Side-chain replacements in a minibinder for a DUF7673 family protein

The target was a DUF7673 family protein from Shimia thalassica, possibly a single domain of it.

Target sequence: MSKRTLMNNLNLEKISHRTTVQNSYDSLYEFAVRHDTPSSRVAGDVILATYNSETFKFDFHEIHSLSTVNIRAVLTILANHLKTREDAVEYLSEDQIDRLKVSRGFPAHTEFLQTGCTSEG

Starting binder sequence: MSEAERRRRFDELVERIEEMADELERTGSKEVLDRIIDLLYELVEIAYKLGMKEVLKPNGRRYKSYSRIIQ

Computed backbone of the complex, before any changes:
């Protein structure tokens, strides 16, 4: 196998990994916002823990409430977060993250823009 | 344990968790999931010792006080 072919394979693996992480965030986010169950709340908590671990925490044992497919998605985003230090903002929009934060009683990033900074009236 | 050994262990744990996630999907085994959770605690602990981002505090305790403190 040539050196160029090996380098191309490593690049393809990197792109495939990022796509896998993206799909995992998308799937967990959809589950979190389309349902109002204890398990859908766990999915949102995991996303928020990768967004700001000082503020948002969850107990690993809570993932027992998830389907095996959603557990795999959780493991994917947690491992990526620990390895790469990428936050949820690399994969989800601020509006998506704000929706999860507000549902838990935390101020949204855009809430500062909507209530304090942009509403001068 | 040296930093190099911790980095090696970190990578090994990630691979192990991925393998066990495949096993979990095949079997639906609660025991496999419990083992994965144990590995997650170890992974977070090693990440913390490596000076990686402080995510998912590795103490295994309830997190209620952390959430209230930040509010």
């Amino acid at each position: 196998m040539s050196k160029r072919t090996l380098m191309n394979n490593l690049n393809l693996e990197k792109i495939s990994h990022r796509t896998t992480v993206q799909n995992s965030y998308d799937s967990l986010y959809e589950f979190a916002v389309r349902h109002d169950t204890p398990s859908s709340r766990v999915a949102g908590d995991v996303i928020l823990a990768t967004y700001n671990s000082e503020t948002f925490k969850f107990d690993f044992h809570e993932i027992h409430s998830l389907s095996t497919v959603n557990i795999r998605a959780v493991l994917t985003i947690l491992a990526n977060h620990l390895k790469t230090r990428e936050d949820a903002v690399e994969y989800l929009s601020e509006d998506q993250i704000d929706r999860l934060k507000v549902s838990r009683g935390f101020p949204a990033h855009t809430e500062f823009l909507q209530t304090g900074c942009t509403s001068e009236g | 344990m040296s930093e190099a050994e911790r980095r090696r262990r970190f990578d090994e744990l990630v691979e192990r968790i991925e393998e066990m996630a495949d096993e979990l999907e095949r079997t639906g085994s609660k025991e496999v999931l419990d083992r994965i959770i144990d590995l997650l605690y170890e992974l977070v602990e090693i990440a913390y010792k490596l000076g990686m981002k402080e995510v998912l505090k590795p103490n295994g305790r309830r997190y209620k006080s952390y959430s209230r403190i930040i509010q």

All structures and effects described here were computed, and none was measured by experiment.

The first step combined Leu33Ala, Ile37Leu and Tyr66Asp in the binder, and the variant scored far below the parent sequence, meaning the best design so far, which changed only when a variant surpassed it. In the binder's second helix, Leu33 had rested against target Ile63, His64 and Ile71, and Ile37 against target Phe60, His61 and Ile63. Tyr66 had no consistent contact. The variant could not be placed reliably on the target. Disturbed hydrophobic packing was a plausible cause, although no single replacement could be blamed.

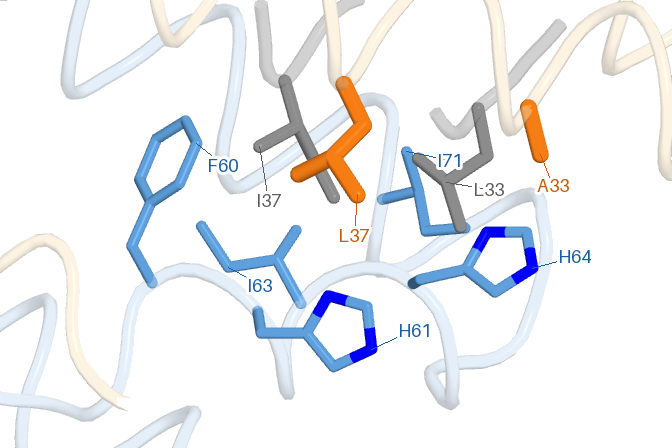
Binder Ile37Leu and Leu33Ala with target Phe60, His61, Ile63, His64 and Ile71, with old side chains in gray, new ones in orange and target residues in blue. The close-ups each come from a single predicted structure, whose polar contacts are dashed; the text follows the consensus of the predictions, so the two can differ.

Ile37Trp, made alone, was predicted to be highly deleterious. Again no dependable binding arrangement emerged. The space that isoleucine had filled beside target Phe60, His61 and Ile63 was probably too small for a rigid indole ring.

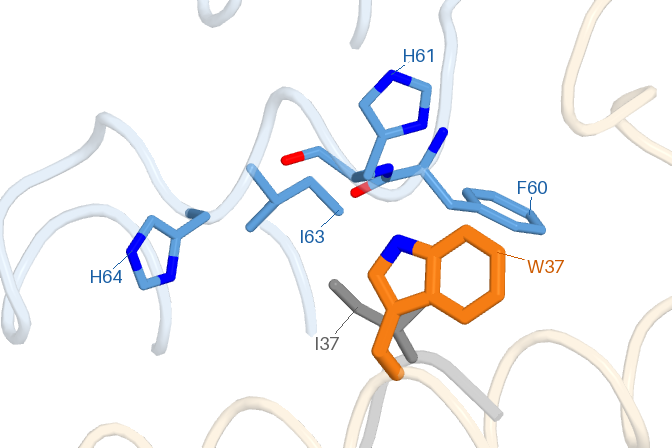
Binder Ile37Trp with target Phe60, His61, Ile63 and His64.

The next step, Tyr63Leu, was predicted to be neutral and was not kept. Neither side chain at this binder loop position touched the target consistently, so there was little to gain or lose.

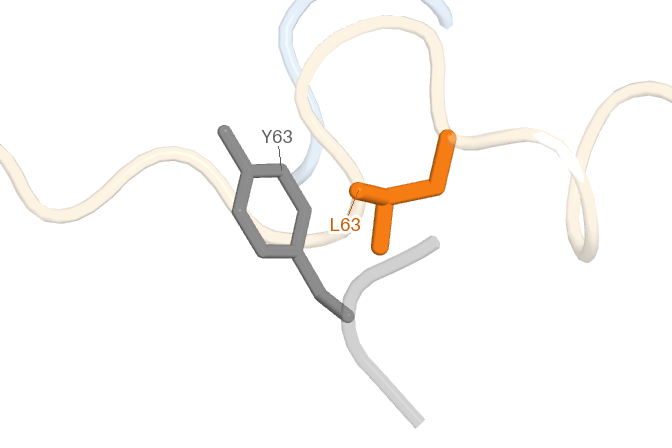
Binder Tyr63Leu, with the old binder laid onto the new pose and no target residue near enough to draw.

Glu54Lys and Asn59Val, both in the binder's loop, together scored above the parent sequence and were carried forward. Binder Glu54 had made a backbone hydrogen bond to target Ser53 but lay near the like charge of target Glu54. Lysine removed that pairing, and its backbone bonded to target His81. Where Asn59 had lacked a stable contact, valine lay against target Lys57, Phe58 and Asp59 and formed a backbone-to-backbone hydrogen bond with Phe58. Valine favors an extended backbone, which may have suited this bond. Binder Glu18 also gained a salt bridge to target Lys83.

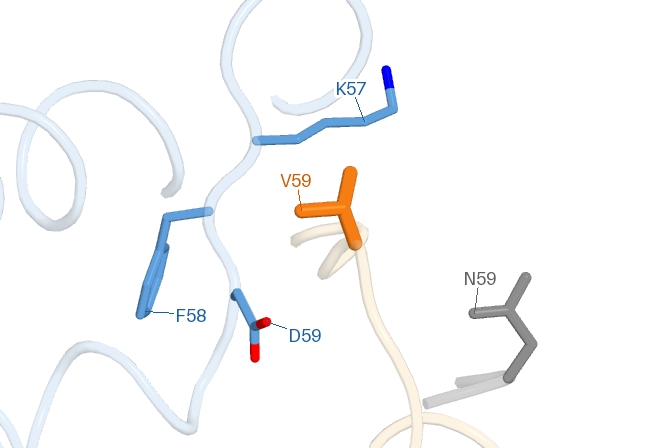
Binder Asn59Val with target Lys57, Phe58 and Asp59, with the old binder laid onto the new pose.

With Gly28Thr and Ile37Ser, the binder was much less likely to bind, by the model. Threonine formed a hydrogen bond to target Thr68, which glycine had only grazed, and serine formed one to target His64. However, the packing of Ile37 against target Phe60 and His61 was gone, as were the bonds from binder Asp34 to target His64 and from binder Tyr41 to target His61. The new polar contacts apparently could not make up for these losses, though giving up a loop glycine may also have had a cost.

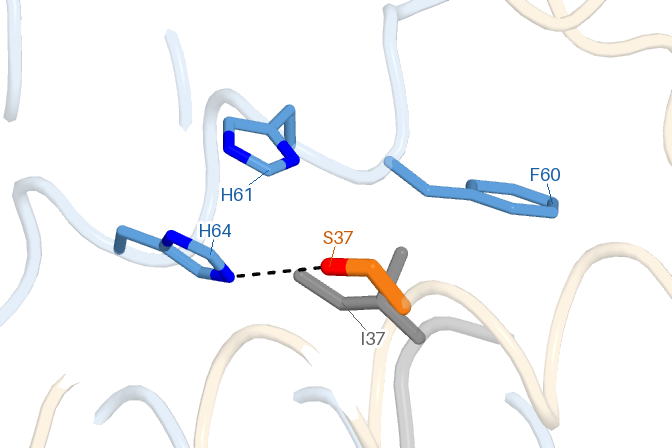
Binder Ile37Ser with target Phe60, His61 and His64.

Val59Asn restored the original loop residue and was inferior by the score. Asparagine touched only target Asp59, losing valine's packing on target Lys57 and Phe58 and its backbone bond to Phe58. The salt bridge from binder Glu18 to target Lys83 also disappeared. Because Lys54 was still present, this step showed that valine itself contributed to the earlier gain.

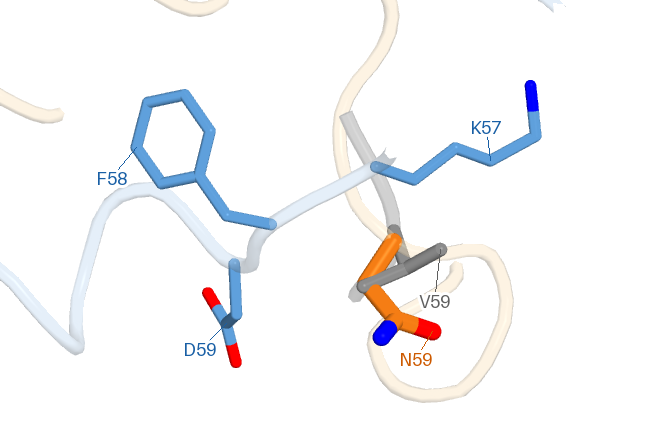
Binder Val59Asn with target Lys57, Phe58 and Asp59.

The loop replacement Leu56Ile was predicted to be tolerated, with no clear gain, and leucine stayed. Isoleucine lost contact with target Leu82 but kept the packing against target Ala49, Phe58, Phe60 and His81 and the backbone bond to His81. This largely hydrophobic pocket seemed to accept either isomer.

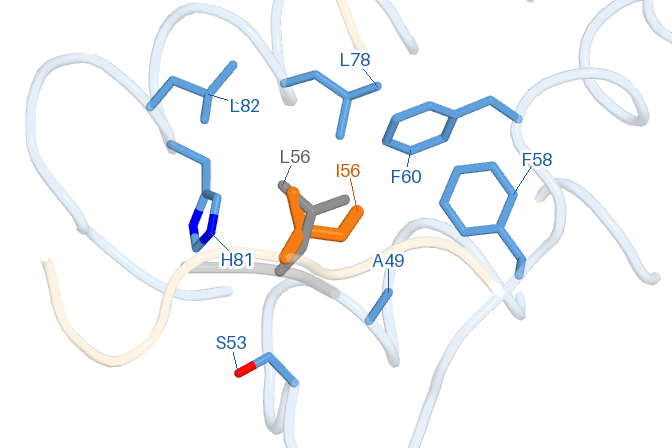
Binder Leu56Ile with target Ala49, Phe58, Phe60, His81 and Leu82.

Phe10Tyr, in the binder's first helix, was predicted to be beneficial and entered the parent sequence. The ring still rested on target Leu82, and the added hydroxyl formed a hydrogen bond to that residue's backbone. The advantage probably came from adding a polar bond without sacrificing packing. Elsewhere, binder Glu15 gained a salt bridge to target Lys83, and binder Val55 came against target Arg85.

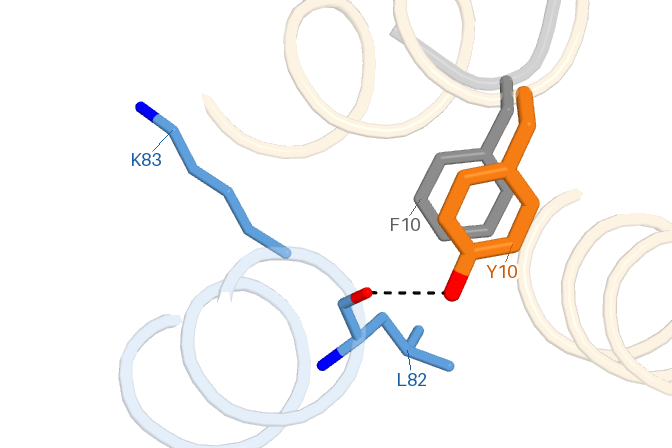
Binder Phe10Tyr with target Leu82 and Lys83.

A step pairing Glu25Arg with Asp34Trp proved far inferior by the score. Binder Glu25 had formed a salt bridge with target Arg72, and binder Asp34 a hydrogen bond with target His64. The model found no trustworthy pose for the variant. Arginine would be expected to repel Arg72, and tryptophan may have crowded His64, but the two effects were not separated.

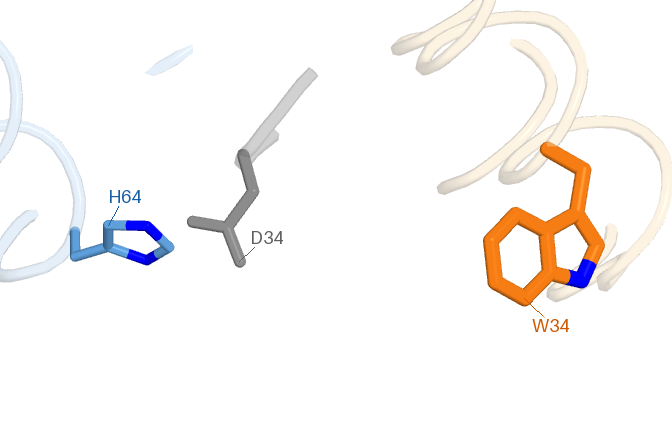
Binder Asp34Trp with target His64, with the variant laid onto the earlier design's pose.

Leu56Ile was then tried in the Tyr10 background, where it scored about level with the parent sequence and was not adopted. Isoleucine retained leucine's contacts with target Ala49, Phe60 and His81 and added one with target Phe58, to no evident advantage.

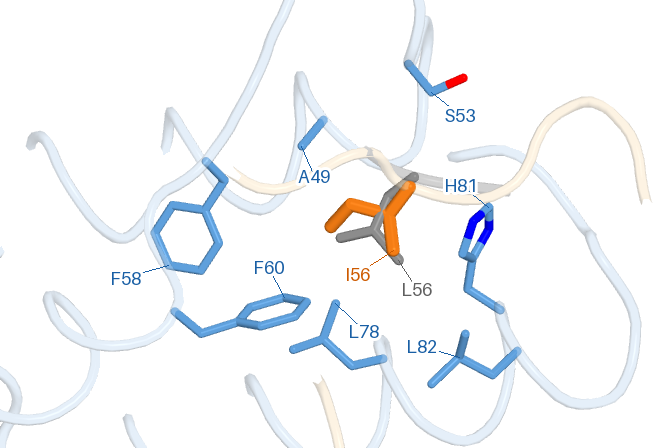
Binder Leu56Ile with target Ala49, Phe58, Phe60 and His81.

Together, Leu40His, Val55Asp and Tyr63Pro were predicted to be severely damaging. Histidine in the second helix kept leucine's contacts with target Phe60 and Leu78, but put a polar ring among nonpolar side chains. Aspartate gave up valine's packing on target Arg85 and its backbone bond to target Ser53, and brought a negative charge close to target Glu54. Proline touched target His61, as tyrosine had in this parent sequence. The binder shifted on the target, and its first helix lost contacts with target Leu82 and Lys83. Buried polarity and charge repulsion were both reasonable explanations.

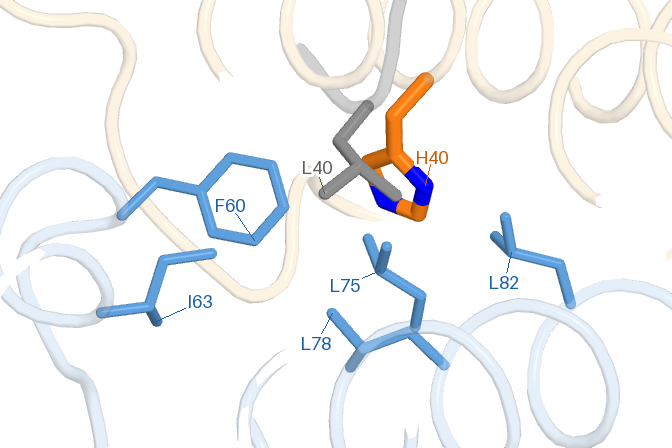
Binder Leu40His with target Phe60, Ile63, Leu75, Leu78 and Leu82.

Asp34Ser made little difference to the score, and aspartate was retained. Serine lost the hydrogen bond to target His64 and only brushed that residue, while binder Ile37 moved into contact with it. The bond therefore appeared dispensable.

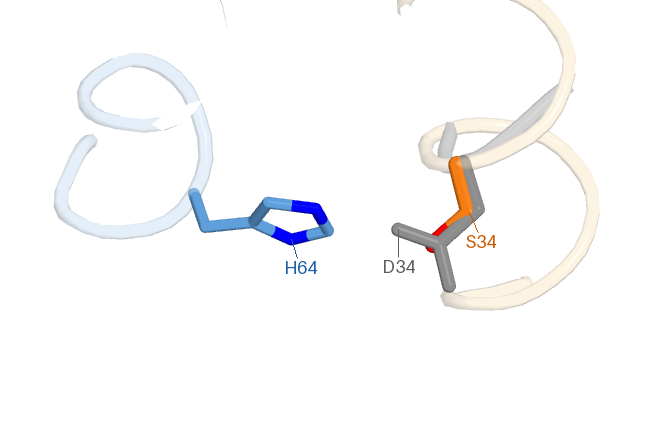
Binder Asp34Ser with target His64.

The variant bearing Glu15Asp, Lys54Leu and Val55Gln scored below the parent sequence. Aspartate preserved the salt bridge to target Lys83. Leucine lost the backbone bond that Lys54 had made to target His81. Glutamine kept the backbone bond to target Ser53, but left target Arg85 to lie against His81 and hydrogen-bond to it. Binder Leu56 also lost its backbone bond to His81, and binder Tyr41 its bond to the backbone of target Phe60. The contacts pointed to a less favorable seating of the loop, without singling out one replacement.

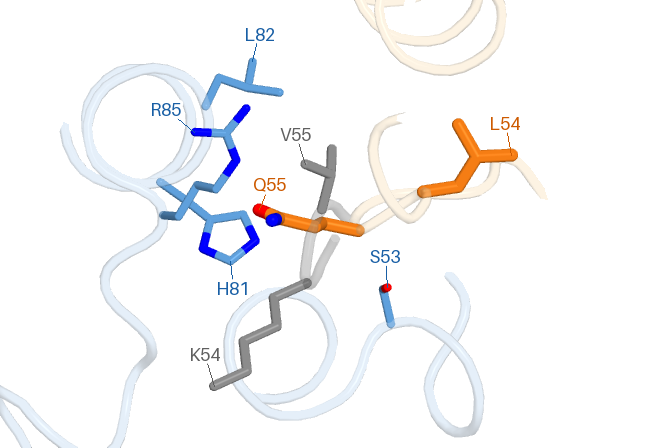
Binder Val55Gln and Lys54Leu with target Ser53, His81, Leu82 and Arg85.

Arg61Asn was predicted to be neutral and was left behind. Both residues at this binder loop position made only glancing contact with target His61, so the positive charge seemed to matter little.

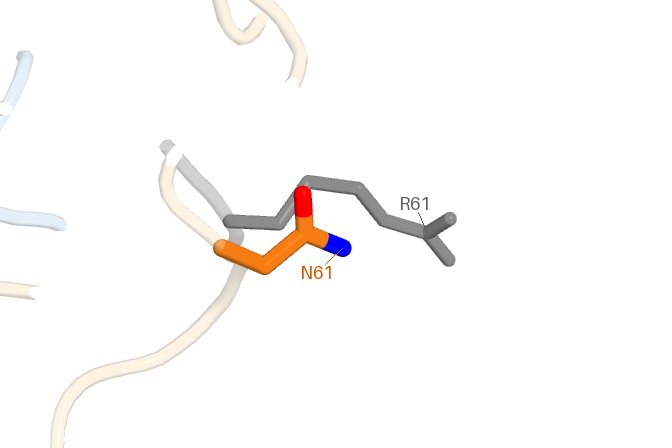
Binder Arg61Asn, with no target residue near enough to draw.

By the model, Lys57Leu made the binder less likely to bind. The loop lysine had lain against target Glu54 and formed a salt bridge with it, whereas leucine merely skimmed target Ser53 and Lys57. Binder Tyr41 again lost its bond to the backbone of target Phe60. A positive charge beside target Glu54 probably helped to hold the loop in place.

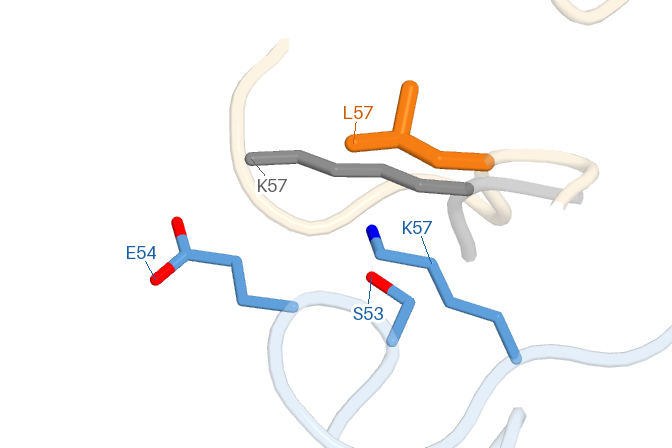
Binder Lys57Leu with target Ser53, Glu54 and Lys57.

The combination of Leu43Met, Met52Val and Leu56Trp scored far below the parent sequence. Positions 43 and 52 kept their respective contacts with target Leu82 and Arg85. Tryptophan reached further than leucine, adding target Ser53, Leu78 and Leu82, but lost the backbone bond to target His81. The hydrogen bonds of binder Tyr10 and Tyr41 to the target backbone were also lost. An overfilled pocket at position 56 was a likely cause, although this replacement was not tested alone.

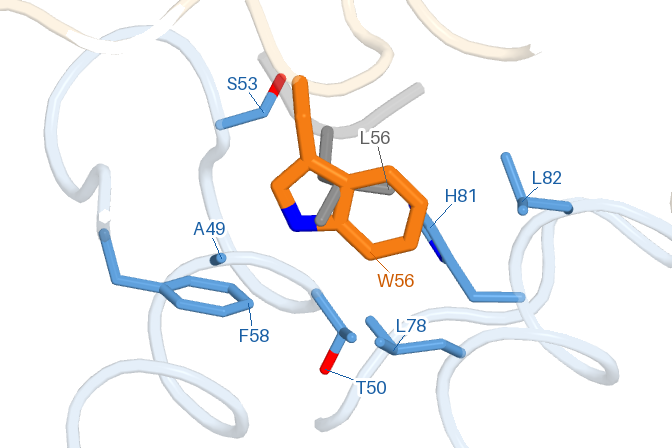
Binder Leu56Trp with target Ala49, Ser53, Phe58, Leu78, His81 and Leu82.

On its own, Leu56Gln was predicted to be strongly deleterious. Glutamine touched target Phe58 and Phe60 and bonded to the Phe58 backbone, but gave up leucine's packing on target Ala49 and His81 and the backbone bond to His81. Binder Pro58 and Tyr41 also lost interactions with target Phe60. Since isoleucine had been tolerated, the pocket appeared to need nonpolar character as well as moderate size.

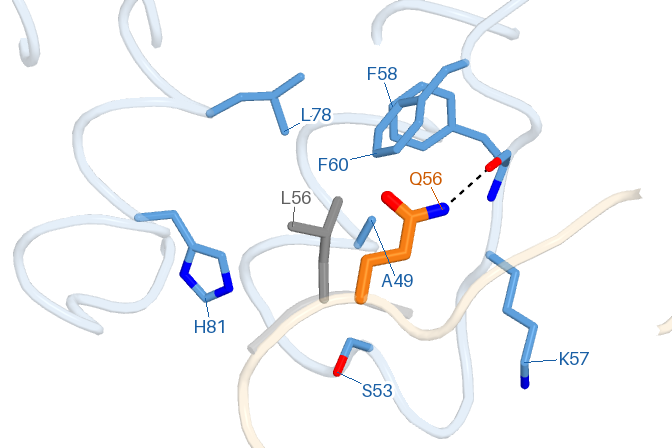
Binder Leu56Gln with target Ala49, Phe58, Phe60 and His81.

The step that joined Leu24Phe, Leu43Ala and Leu56Ile was superior by the score, and all three were carried forward. In the first helix, phenylalanine settled against target Thr68 and Ile71, where leucine had by then only skirted target Ile71 and Leu75. Alanine largely withdrew from target Leu82, which Leu43 had contacted, and binder Val14 came against it instead. Isoleucine behaved as before, adding target Phe58. As Leu56Ile alone had been neutral, the gain probably arose from fuller packing at position 24, extra room at position 43, or the combination. It came despite loss of the salt bridge between binder Glu15 and target Lys83.

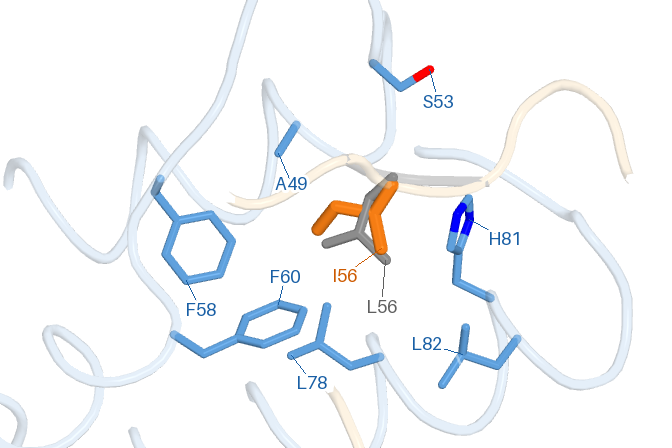
Binder Leu56Ile with target Ala49, Phe58, Phe60 and His81.

Asp34Asn was predicted to be tolerated but not advantageous, and the parent sequence stood. The amide preserved the hydrogen bond to target His64. Like the result with serine, this suggested that position 34 did not need a negative charge.

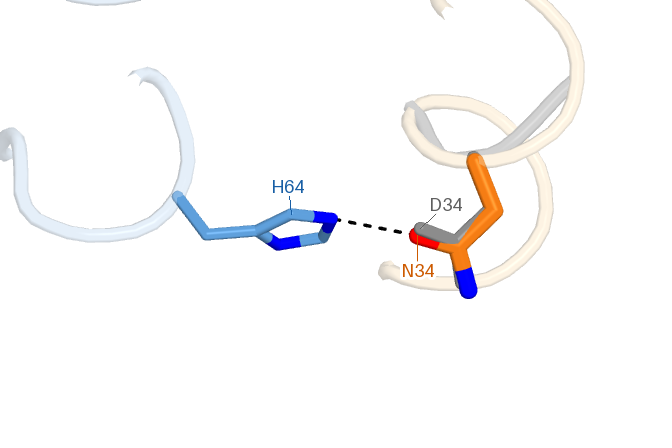
Binder Asp34Asn with target His64.

The best design overall carried Phe10Tyr, Leu24Phe, Leu43Ala, Glu54Lys, Leu56Ile and Asn59Val. It scored far above the starting binder, and its interface was predicted with confidence.

Final binder sequence: MSEAERRRRYDELVERIEEMADEFERTGSKEVLDRIIDLLYEAVEIAYKLGMKKVIKPVGRRYKSYSRIIQ

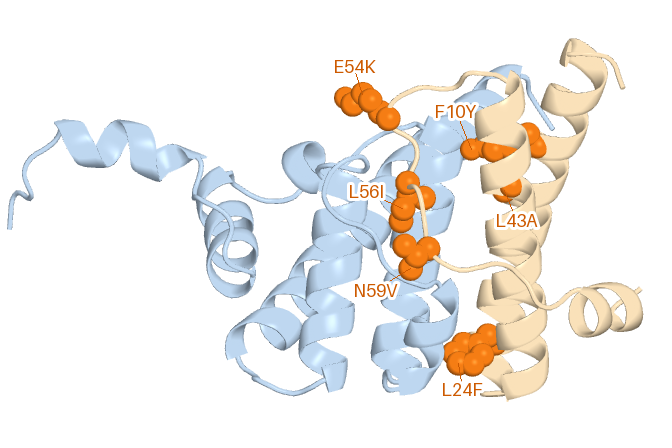
The whole final complex, with the target in pale blue, the binder in pale orange and the side chains that differ from the start as orange spheres.

The predictions favored a binder that covered the target's hydrophobic surface, around Phe60, Ile63, Ile71, Leu75, Leu78 and Leu82, with closely fitting nonpolar side chains. Binder Leu33, Ile36, Ile37, Leu40, Tyr41 and Val44 supplied most of these, and every variant that altered Ile37 fared much worse. Binder Phe24 with Ala43 was favored as part of a combination. Tyrosine was preferred to phenylalanine at binder position 10, where it could both pack on target Leu82 and bond to its backbone.

In the binder's loop, the model favored leucine or isoleucine at position 56, lysine at 57 opposite target Glu54, and valine at 59 along target Phe58, with the backbone bonded to target Ser53, Phe58 and His81. Complementary charges elsewhere set binder Glu18 against target Lys83, binder Asp22 and Glu25 against target Arg72, and binder Lys54 against target Asp87. Binder position 34 accepted small polar residues, and positions 61 and 63 each tolerated a replacement. The predictions argued against tryptophan or polar side chains at binder positions 37 and 56, and against new hydrogen bonds obtained at the expense of hydrophobic packing. On the less direct evidence of combined replacements, they also disfavored polarity at binder position 40 and like charges facing target Glu54 or Arg72.